Redesigning a minibinder against a DUF1579 domain-containing protein

The target, a DUF1579 domain-containing protein from a Gemmatimonadota bacterium: MAKSTFRPGPPPKSWTRTYEASGENVKYTDSLVDADGKAEVSEWTGSYDGKDHPFAGSPDYDAQAVKASNPFRATFTLKKAGKVVGTGTRVLSRDGKVMTIRLKLTNAKGQTFNNIRVFEKR

The starting minibinder, 94 residues long: SDEAETVAVFSNIPKAKDGDKVTQKTVGGWLFINVNAGDVEVNVAIDKGANLEVVYKALKAVYEESKDDEDEKDFAEALKEILEKLKALIEAQQ

Backbone model:
């Protein structure tokens, strides 16, 4: 992978996602503090209509399309300059306290990498 | 608005050694489990303070969604290996 959506190095000190929703509109902010204490913020604003919406603050992607099949499950596609750079799923537990994201990447050699992130609501 | 904290994530994951299918290491206060299955690599990093049963349940749900898809056979098999490791760790805590 010439440029990965992964960040090489030690795991971050924290990685918090905050959601705000109004009607069909959804905004979330990812706030990451890396192992050196440096803050990175990215943000997505869109709706779960399966269409590309802008992603800000990431060097790795500039658009995301999210399609919800029900209140507890969605699929997503990440793009950079019109090219797919990742796909995945987001699953929410019935009590809403646990969210699981699978991000799937395939490099130019055809190797598949899977990153699975588990979020707990505070 | 809702806040969520990531409890299992990693972006730079050590590759399994030759001959090893499953590896388990502790790196900087994180438990790392990696499986290589041909052209598929699956990795999980778990914060040392995380509830392993919560992580297990979340990963089991992903496995259940993938196990019957022929295109996901290698991924599901690799994830099953991770689940077996987690189950053993959970039982050892009891």
């Amino acid at each position: 992978m010439a440029k990965s959506t992964f960040r090489p190095g030690p795991p971050p000190k924290s990685w918090t996602r905050t959601y705000e929703a109004s009607g069909e509109n959804v905004k979330y902010t990812d706030s990451l503090v890396d192992a050196d204490g440096k803050a990175e913020v990215s943000e997505w604003t869109g709706s779960y209509d399966g269409k590309d919406h802008p992603f800000a603050g990431s060097p790795d992607y500039d658009a995301q399309a999210v399609k919800a099949s029900n209140p507890f499950r969605a699929t997503f596609t990440l793009k950079k300059a019109g090219k797919v750079v990742g796909t995945g799923t987001r699953v929410l537990s019935r009590d809403g306290k646990v969210m699981t994201i699978r991000l799937k990447l395939t490099n130019a050699k055809g190797q598949t990498f899977n990153n699975i992130r588990v979020f707990e609501k505070r | 608005s809702d806040e969520a904290e990531t409890v299992a994530v990693f972006s730079n994951i050590p590759k399994a050694k030759d001959g090893d299918k499953v590896t388990q290491k502790t790196v900087g206060g994180w438990l790392f489990i990696n499986v290589n299955a041909g052209d598929v690599e699956v990795n999980v990093a778990i914060d040392k303070g995380a509830n392993l049963e919560v992580v297990y349940k979340a990963l089991k749900a992903v496995y259940e969604e993938s196990k019957d898809d022929e295109d996901e056979k290698d991924f599901a098999e690799a994830l099953k290996e991770i689940l077996e490791k987690l189950k053993a760790l959970i039982e050892a805590q009891q």

The binder's first strand pairs with two target strands, around the target's Trp15 to Tyr19 and Val118 to Glu120. Its helices lie against the target's Val98, Arg102 and Ile116. Below, residues belong to the binder unless assigned to the target, and each variant is compared with its parent sequence, the best design so far. All structures and outcomes come from computation, not from experiment.

1. What comes of valine in place of Asn12 and phenylalanine in place of Trp30, which between them touch the target's Pro8, Gly9 and Pro11? The pair is predicted to diminish binding. Neither new residue holds a steady contact, and Asp39 and Glu41 lose backbone hydrogen bonds, which may explain the decline.

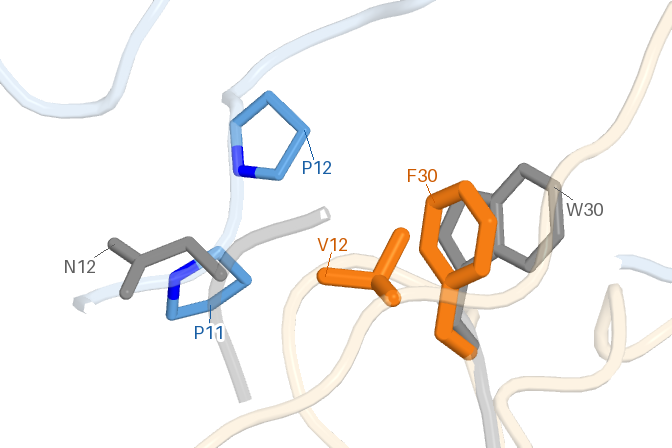
Valine in place of Asn12 and phenylalanine in place of Trp30 near target Pro11 and Pro12, with old side chains gray, new ones orange and target residues blue. In every panel, a dashed line is a polar contact in that particular model; the description keeps to bonds found in a majority of the models.

2. Glu5 forms a salt bridge with target Arg122, and Ser11 touches target Phe6. What about histidine in place of Glu5 and leucine in place of Ser11? Predicted binding holds about level. His5 only grazes the target and some strand pairing disappears, perhaps offset by Leu11 meeting target Asn114.

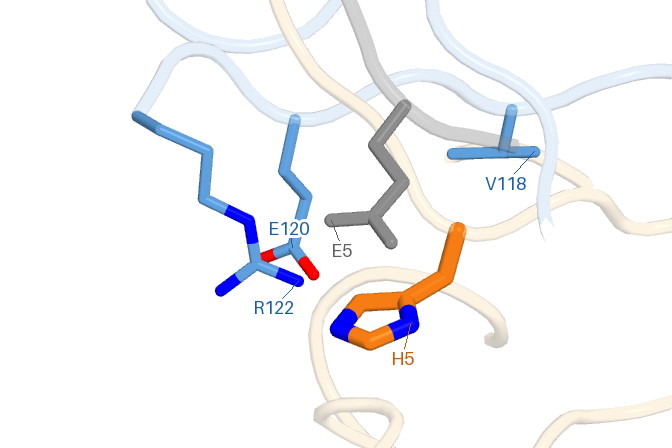
Histidine in place of Glu5, near target Glu120 and Arg122.

3. How does the design take alanine in place of Phe10, whose backbone bonds to target Asn115, and phenylalanine in place of Glu41, which pairs with target Thr112 and Asn114? Modelled binding is much the same. The binder shifts and Phe41 lets go, but new backbone pairing by Ala10 and Asn12 may compensate.

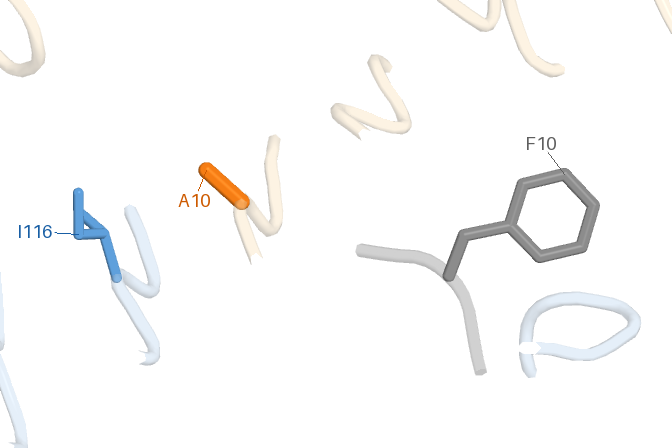
Alanine in place of Phe10, beside target Ile116.

4. Val7 pairs with target Val118, Ala37 has no steady contact, and Val54 touches target Val98 and Glu120. What follows from alanine in place of Val7, valine in place of Ala37 and threonine in place of Val54? Predicted binding hardly changes. In a shifted pose, Ala7 meets target Thr5, and contacts gained elsewhere seem to balance those lost.

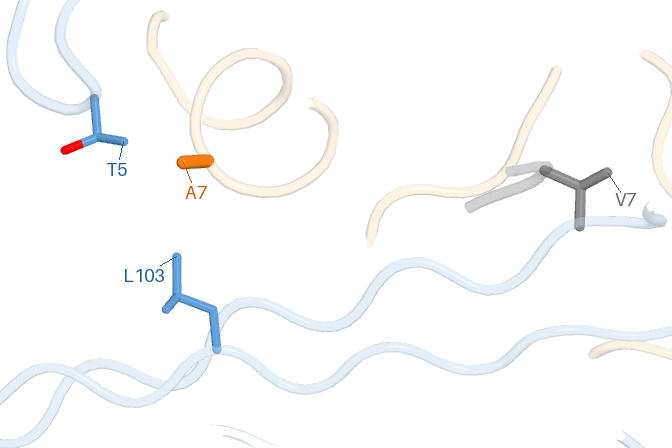
Alanine in place of Val7, with target Thr5 and Leu103.

5. What about isoleucine in place of Ser11, which rests on target Phe6, and alanine in place of Val62, which brushes target Thr100? This variant is predicted to diminish binding sharply. Ile11 makes only glancing contacts, Ala62 has no steady partner, and backbone pairing with target Thr112 is lost. Either swap could be responsible.

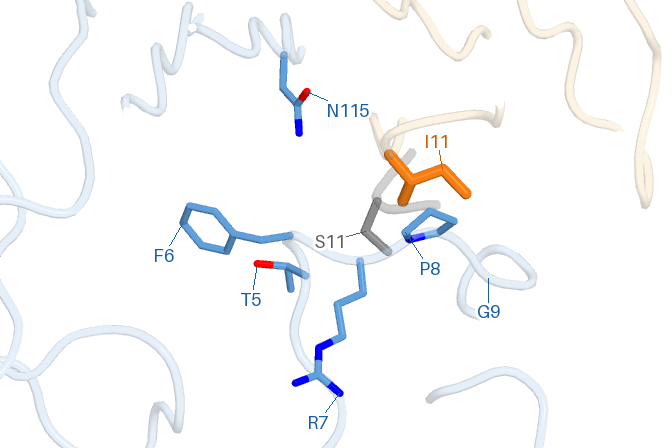
Isoleucine in place of Ser11, near target Phe6, Pro8 and Asn115.

6. Ala4 touches target Phe119, Ser11 touches target Phe6, and Val40 skims target Thr112 and Asn114. What happens with valine in place of Ala4 and leucine in place of both Ser11 and Val40? Binding is predicted to diminish. Val4 reaches more of the target, but both leucines make only faint contact, and losses at Asn12, Glu41 and Phe75 may outweigh the gain.

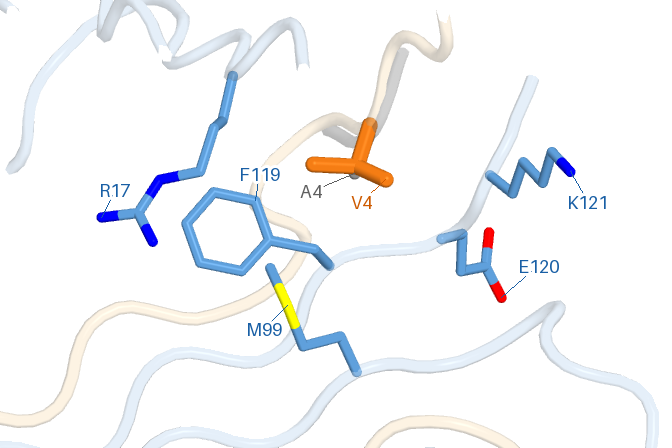
Valine in place of Ala4, near target Arg17, Phe119 and Lys121.

7. How does leucine in place of Ser11, beside target Phe6, combine with aspartate in place of Ala58, which sits on target Val118? The swaps are predicted to diminish binding greatly. Asp58 hydrogen-bonds to target Thr100 instead. Since Leu11 was tolerated in variant 2, a charge beside a nonpolar patch is the likelier cause.

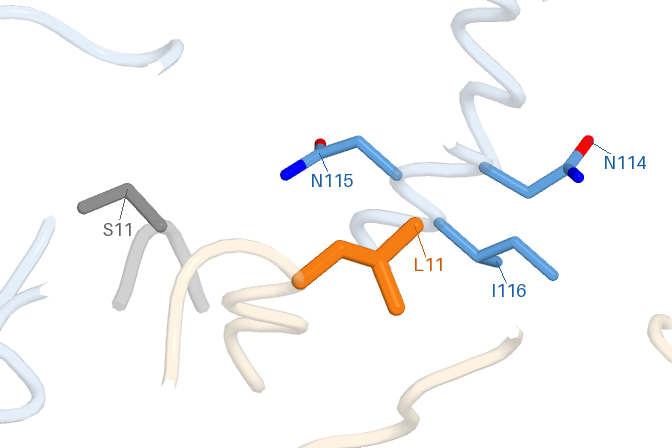
Leucine in place of Ser11, near target Asn114, Asn115 and Ile116.

8. Phe10 bonds through its backbone to target Asn115, and Glu65 forms a salt bridge with target Arg73. What of isoleucine in place of Phe10 and aspartate in place of Glu65? Computed binding stays about the same. Ile10 pairs with target Ile116 and Asp65 keeps the bridge, so both swaps seem to preserve enough of the original chemistry.

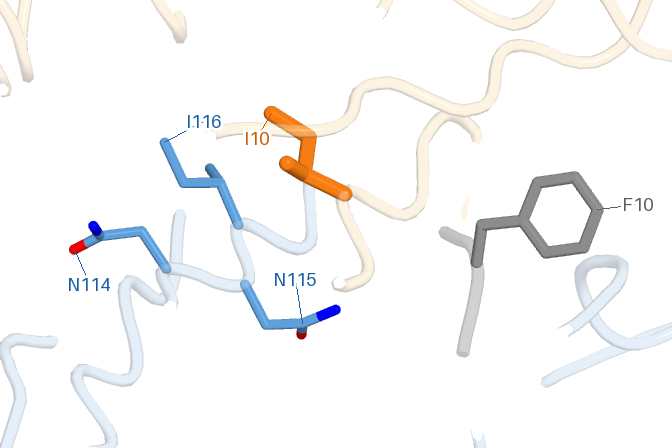
Isoleucine in place of Phe10, near target Asn115 and Ile116.

9. What results from arginine in place of Val9, which touches target Pro12, and proline in place of Asn43, which grazes target Asn114 to Ile116? The variant is predicted to diminish binding. The binder repositions, with Arg9 pairing with target Trp15 and Pro43 with target Ile116. Contacts lost at Asp2 and Ala4 may cost more than these add.

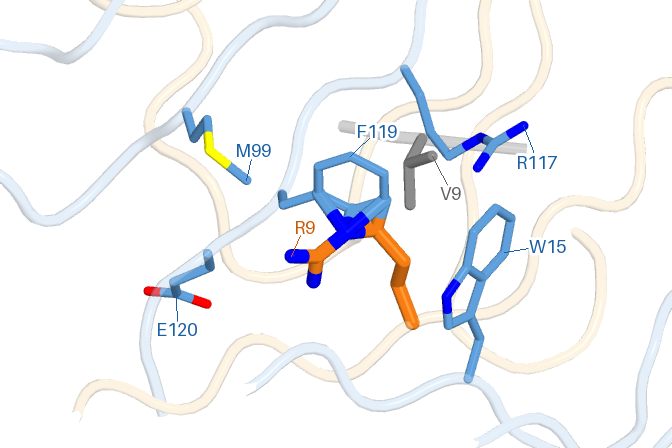
Arginine in place of Val9, near target Trp15, Arg117 and Phe119.

10. Ala8 lightly touches target Ile116 to Val118, as Asn43 does target Asn114 to Ile116. What about valine in place of Ala8 and tyrosine in place of Asn43? Together they are predicted to boost binding, and both enter the parent sequence. Val8 pairs with and rests against target Val118, while Tyr43 reaches target Pro8 and Gly9. Valine's preference for strands and tyrosine's reach may both help.

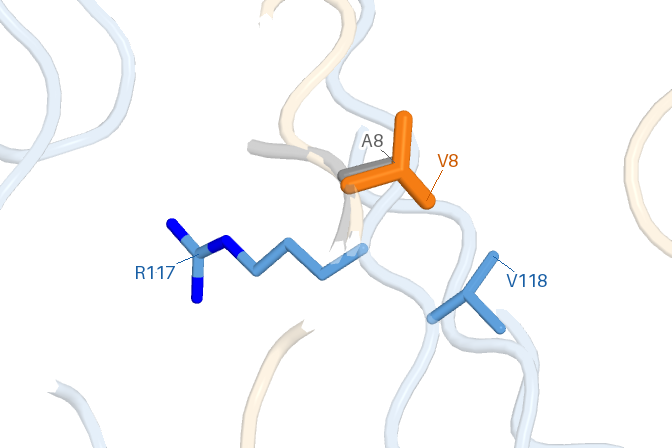
Valine in place of Ala8, beside target Arg117 and Val118.

11. Ala4 touches target Phe119, Ala45 touches target Pro11, and Lys48 has no steady contact. What comes of phenylalanine in place of Ala4, methionine in place of Ala45 and leucine in place of Lys48? The trio is predicted to boost binding and is carried forward. Phe4 nestles among the target's Tyr19, Leu92, Met99, Phe119 and Lys121, and Met45 meets its Phe6, Pro12 and Trp15. Greater nonpolar burial is a plausible reason, though no swap is isolated.

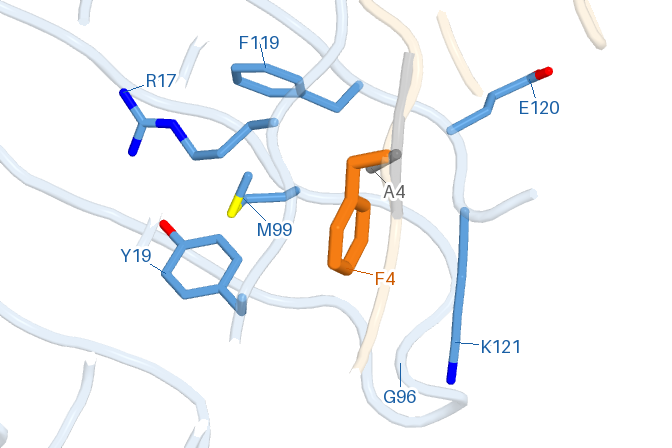
Phenylalanine in place of Ala4, among target Tyr19, Met99 and Phe119.

12. What about tyrosine in place of Asn51, whose backbone bonds to target Glu120, with aspartate in place of Ala58, on target Val118? Binding is predicted to diminish. Tyr51 keeps its bond and adds packing, while Asp58 again turns to target Thr100. As in variant 7, the carboxylate probably suits this spot poorly.

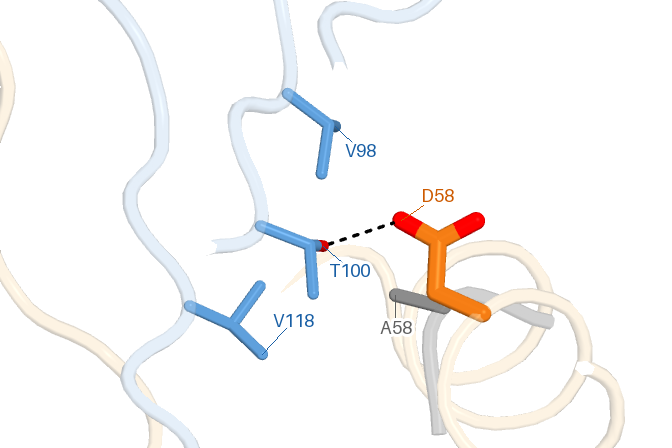
Aspartate in place of Ala58, near target Val98, Thr100 and Val118.

13. Phe4 occupies its pocket, Val7 lies along target Val118 to Glu120, and Val62 touches target Arg102 and Ile116. What happens with tyrosine in place of Phe4, leucine in place of Val7 and lysine in place of Val62? These swaps are predicted to diminish binding steeply. Tyr4 and Leu7 retain the old contacts, so suspicion falls on Lys62, whose positive charge lies near target Arg102.

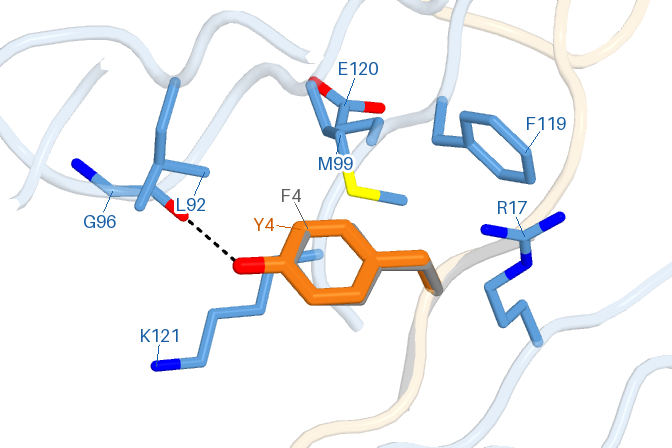
Tyrosine in place of Phe4, near target Leu92, Gly96 and Phe119.

14. What follows from alanine in place of Phe4, in that same pocket, and lysine in place of Met45, against target Phe6, Pro12 and Trp15? Predicted binding diminishes greatly. The binder moves, leaving Ala4 on target Arg122 and Lys45 bonded to the backbone of target Pro12 and Lys13. Giving up two nonpolar anchors at once likely explains it.

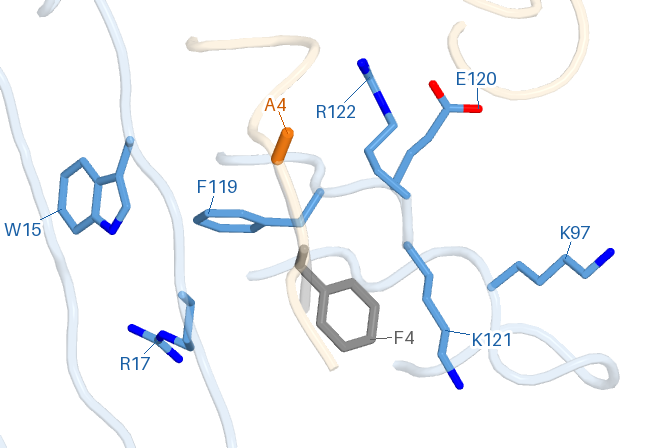
Alanine in place of Phe4, near target Phe119, Glu120 and Arg122.

15. How does the design take asparagine in place of Glu5, salt-bridged to target Arg122, and isoleucine in place of Val9, on target Trp15? Expected binding is essentially unchanged. Asn5 keeps its backbone pairing and Ile9 adds target Pro12. As in variant 2, this salt bridge appears dispensable.

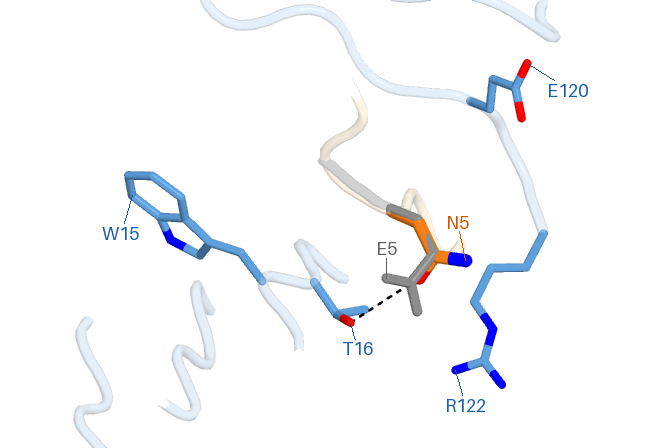
Asparagine in place of Glu5, near target Glu120 and Arg122.

16. Glu3 also forms a salt bridge with target Arg122, and Leu59 touches target Ile116. What of alanine in place of Glu3 and tyrosine in place of Leu59? The pair is predicted to diminish binding. Ala3 keeps only backbone pairing, while Tyr59 contacts target Ile116 and Val118. Either the lost bridge or the bulkier ring could be the cause.

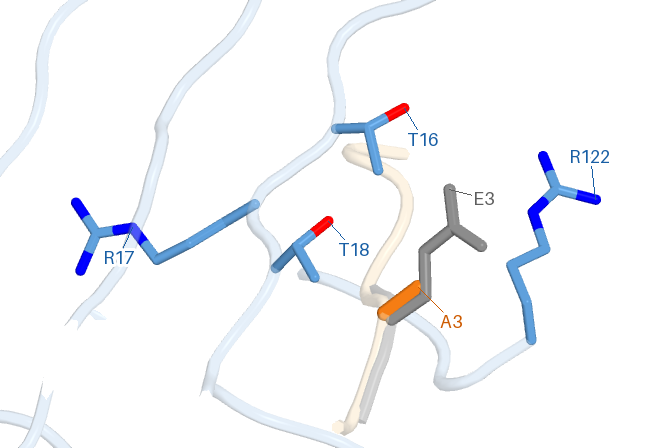
Alanine in place of Glu3, near target Thr18 and Arg122.

17. Tyr43 lies on target Phe6 and Pro8, and Phe75 on target Arg102, Asn114 and Ile116. What about arginine in place of Tyr43 and glutamate in place of Phe75? The variant is predicted to boost binding and becomes the parent sequence. Arg43 preserves the packing, and Glu75 forms a salt bridge with target Arg102. That charge pairing may drive the gain, though the swaps are only tested together.

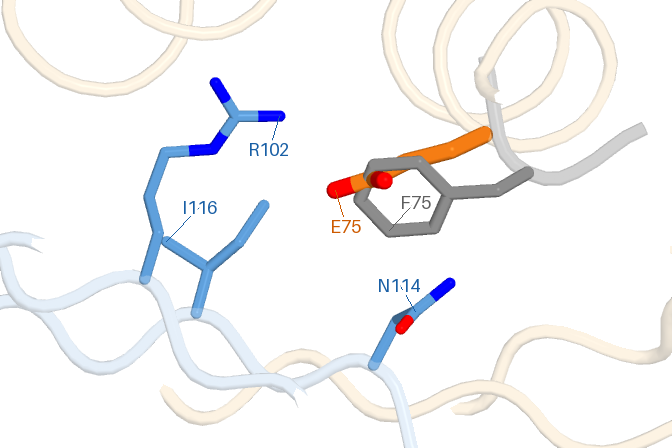
Glutamate in place of Phe75, near target Arg102, Asn114 and Ile116.

Variant 17 is the best design overall, carrying Phe4, Val8, Arg43, Met45, Leu48 and Glu75. Together these are predicted to boost binding greatly over the start, and the interface is modelled with confidence.

Its sequence: SDEFETVVVFSNIPKAKDGDKVTQKTVGGWLFINVNAGDVEVRVMIDLGANLEVVYKALKAVYEESKDDEDEKDEAEALKEILEKLKALIEAQQ

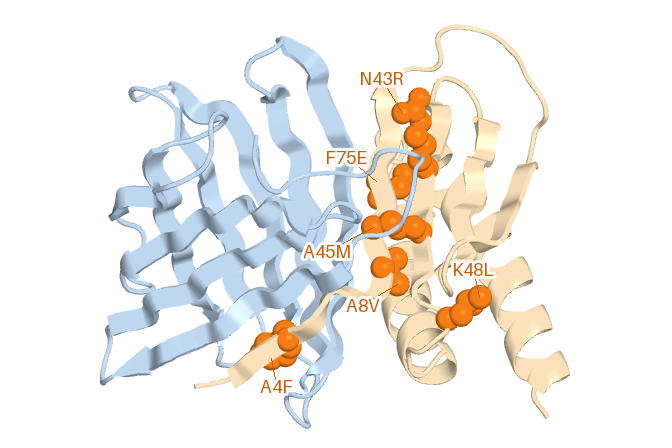
The final complex, with the target pale blue, the binder pale orange and side chains that differ from the start as orange spheres.

The predictions favor a binder whose first strand, from Asp2 to Asn12, pairs with the target's backbone, with a strand-forming residue such as valine at position 8. They favor an aromatic ring at position 4 for the pocket around target Tyr19, Met99 and Phe119, and a long nonpolar side chain at 45 against target Phe6 and Trp15. Position 43 appears to suit a side chain long enough to reach target Pro8. Acidic residues at 65, 72 and 75 complement target Arg73 and Arg102, and Glu3 seems more worth keeping than Glu5.

Since every variant combines swaps, the warnings are inferences: avoid aspartate at 58 near target Val118, a positive charge at 62 near target Arg102, and stripping the nonpolar anchors from positions 4 and 45.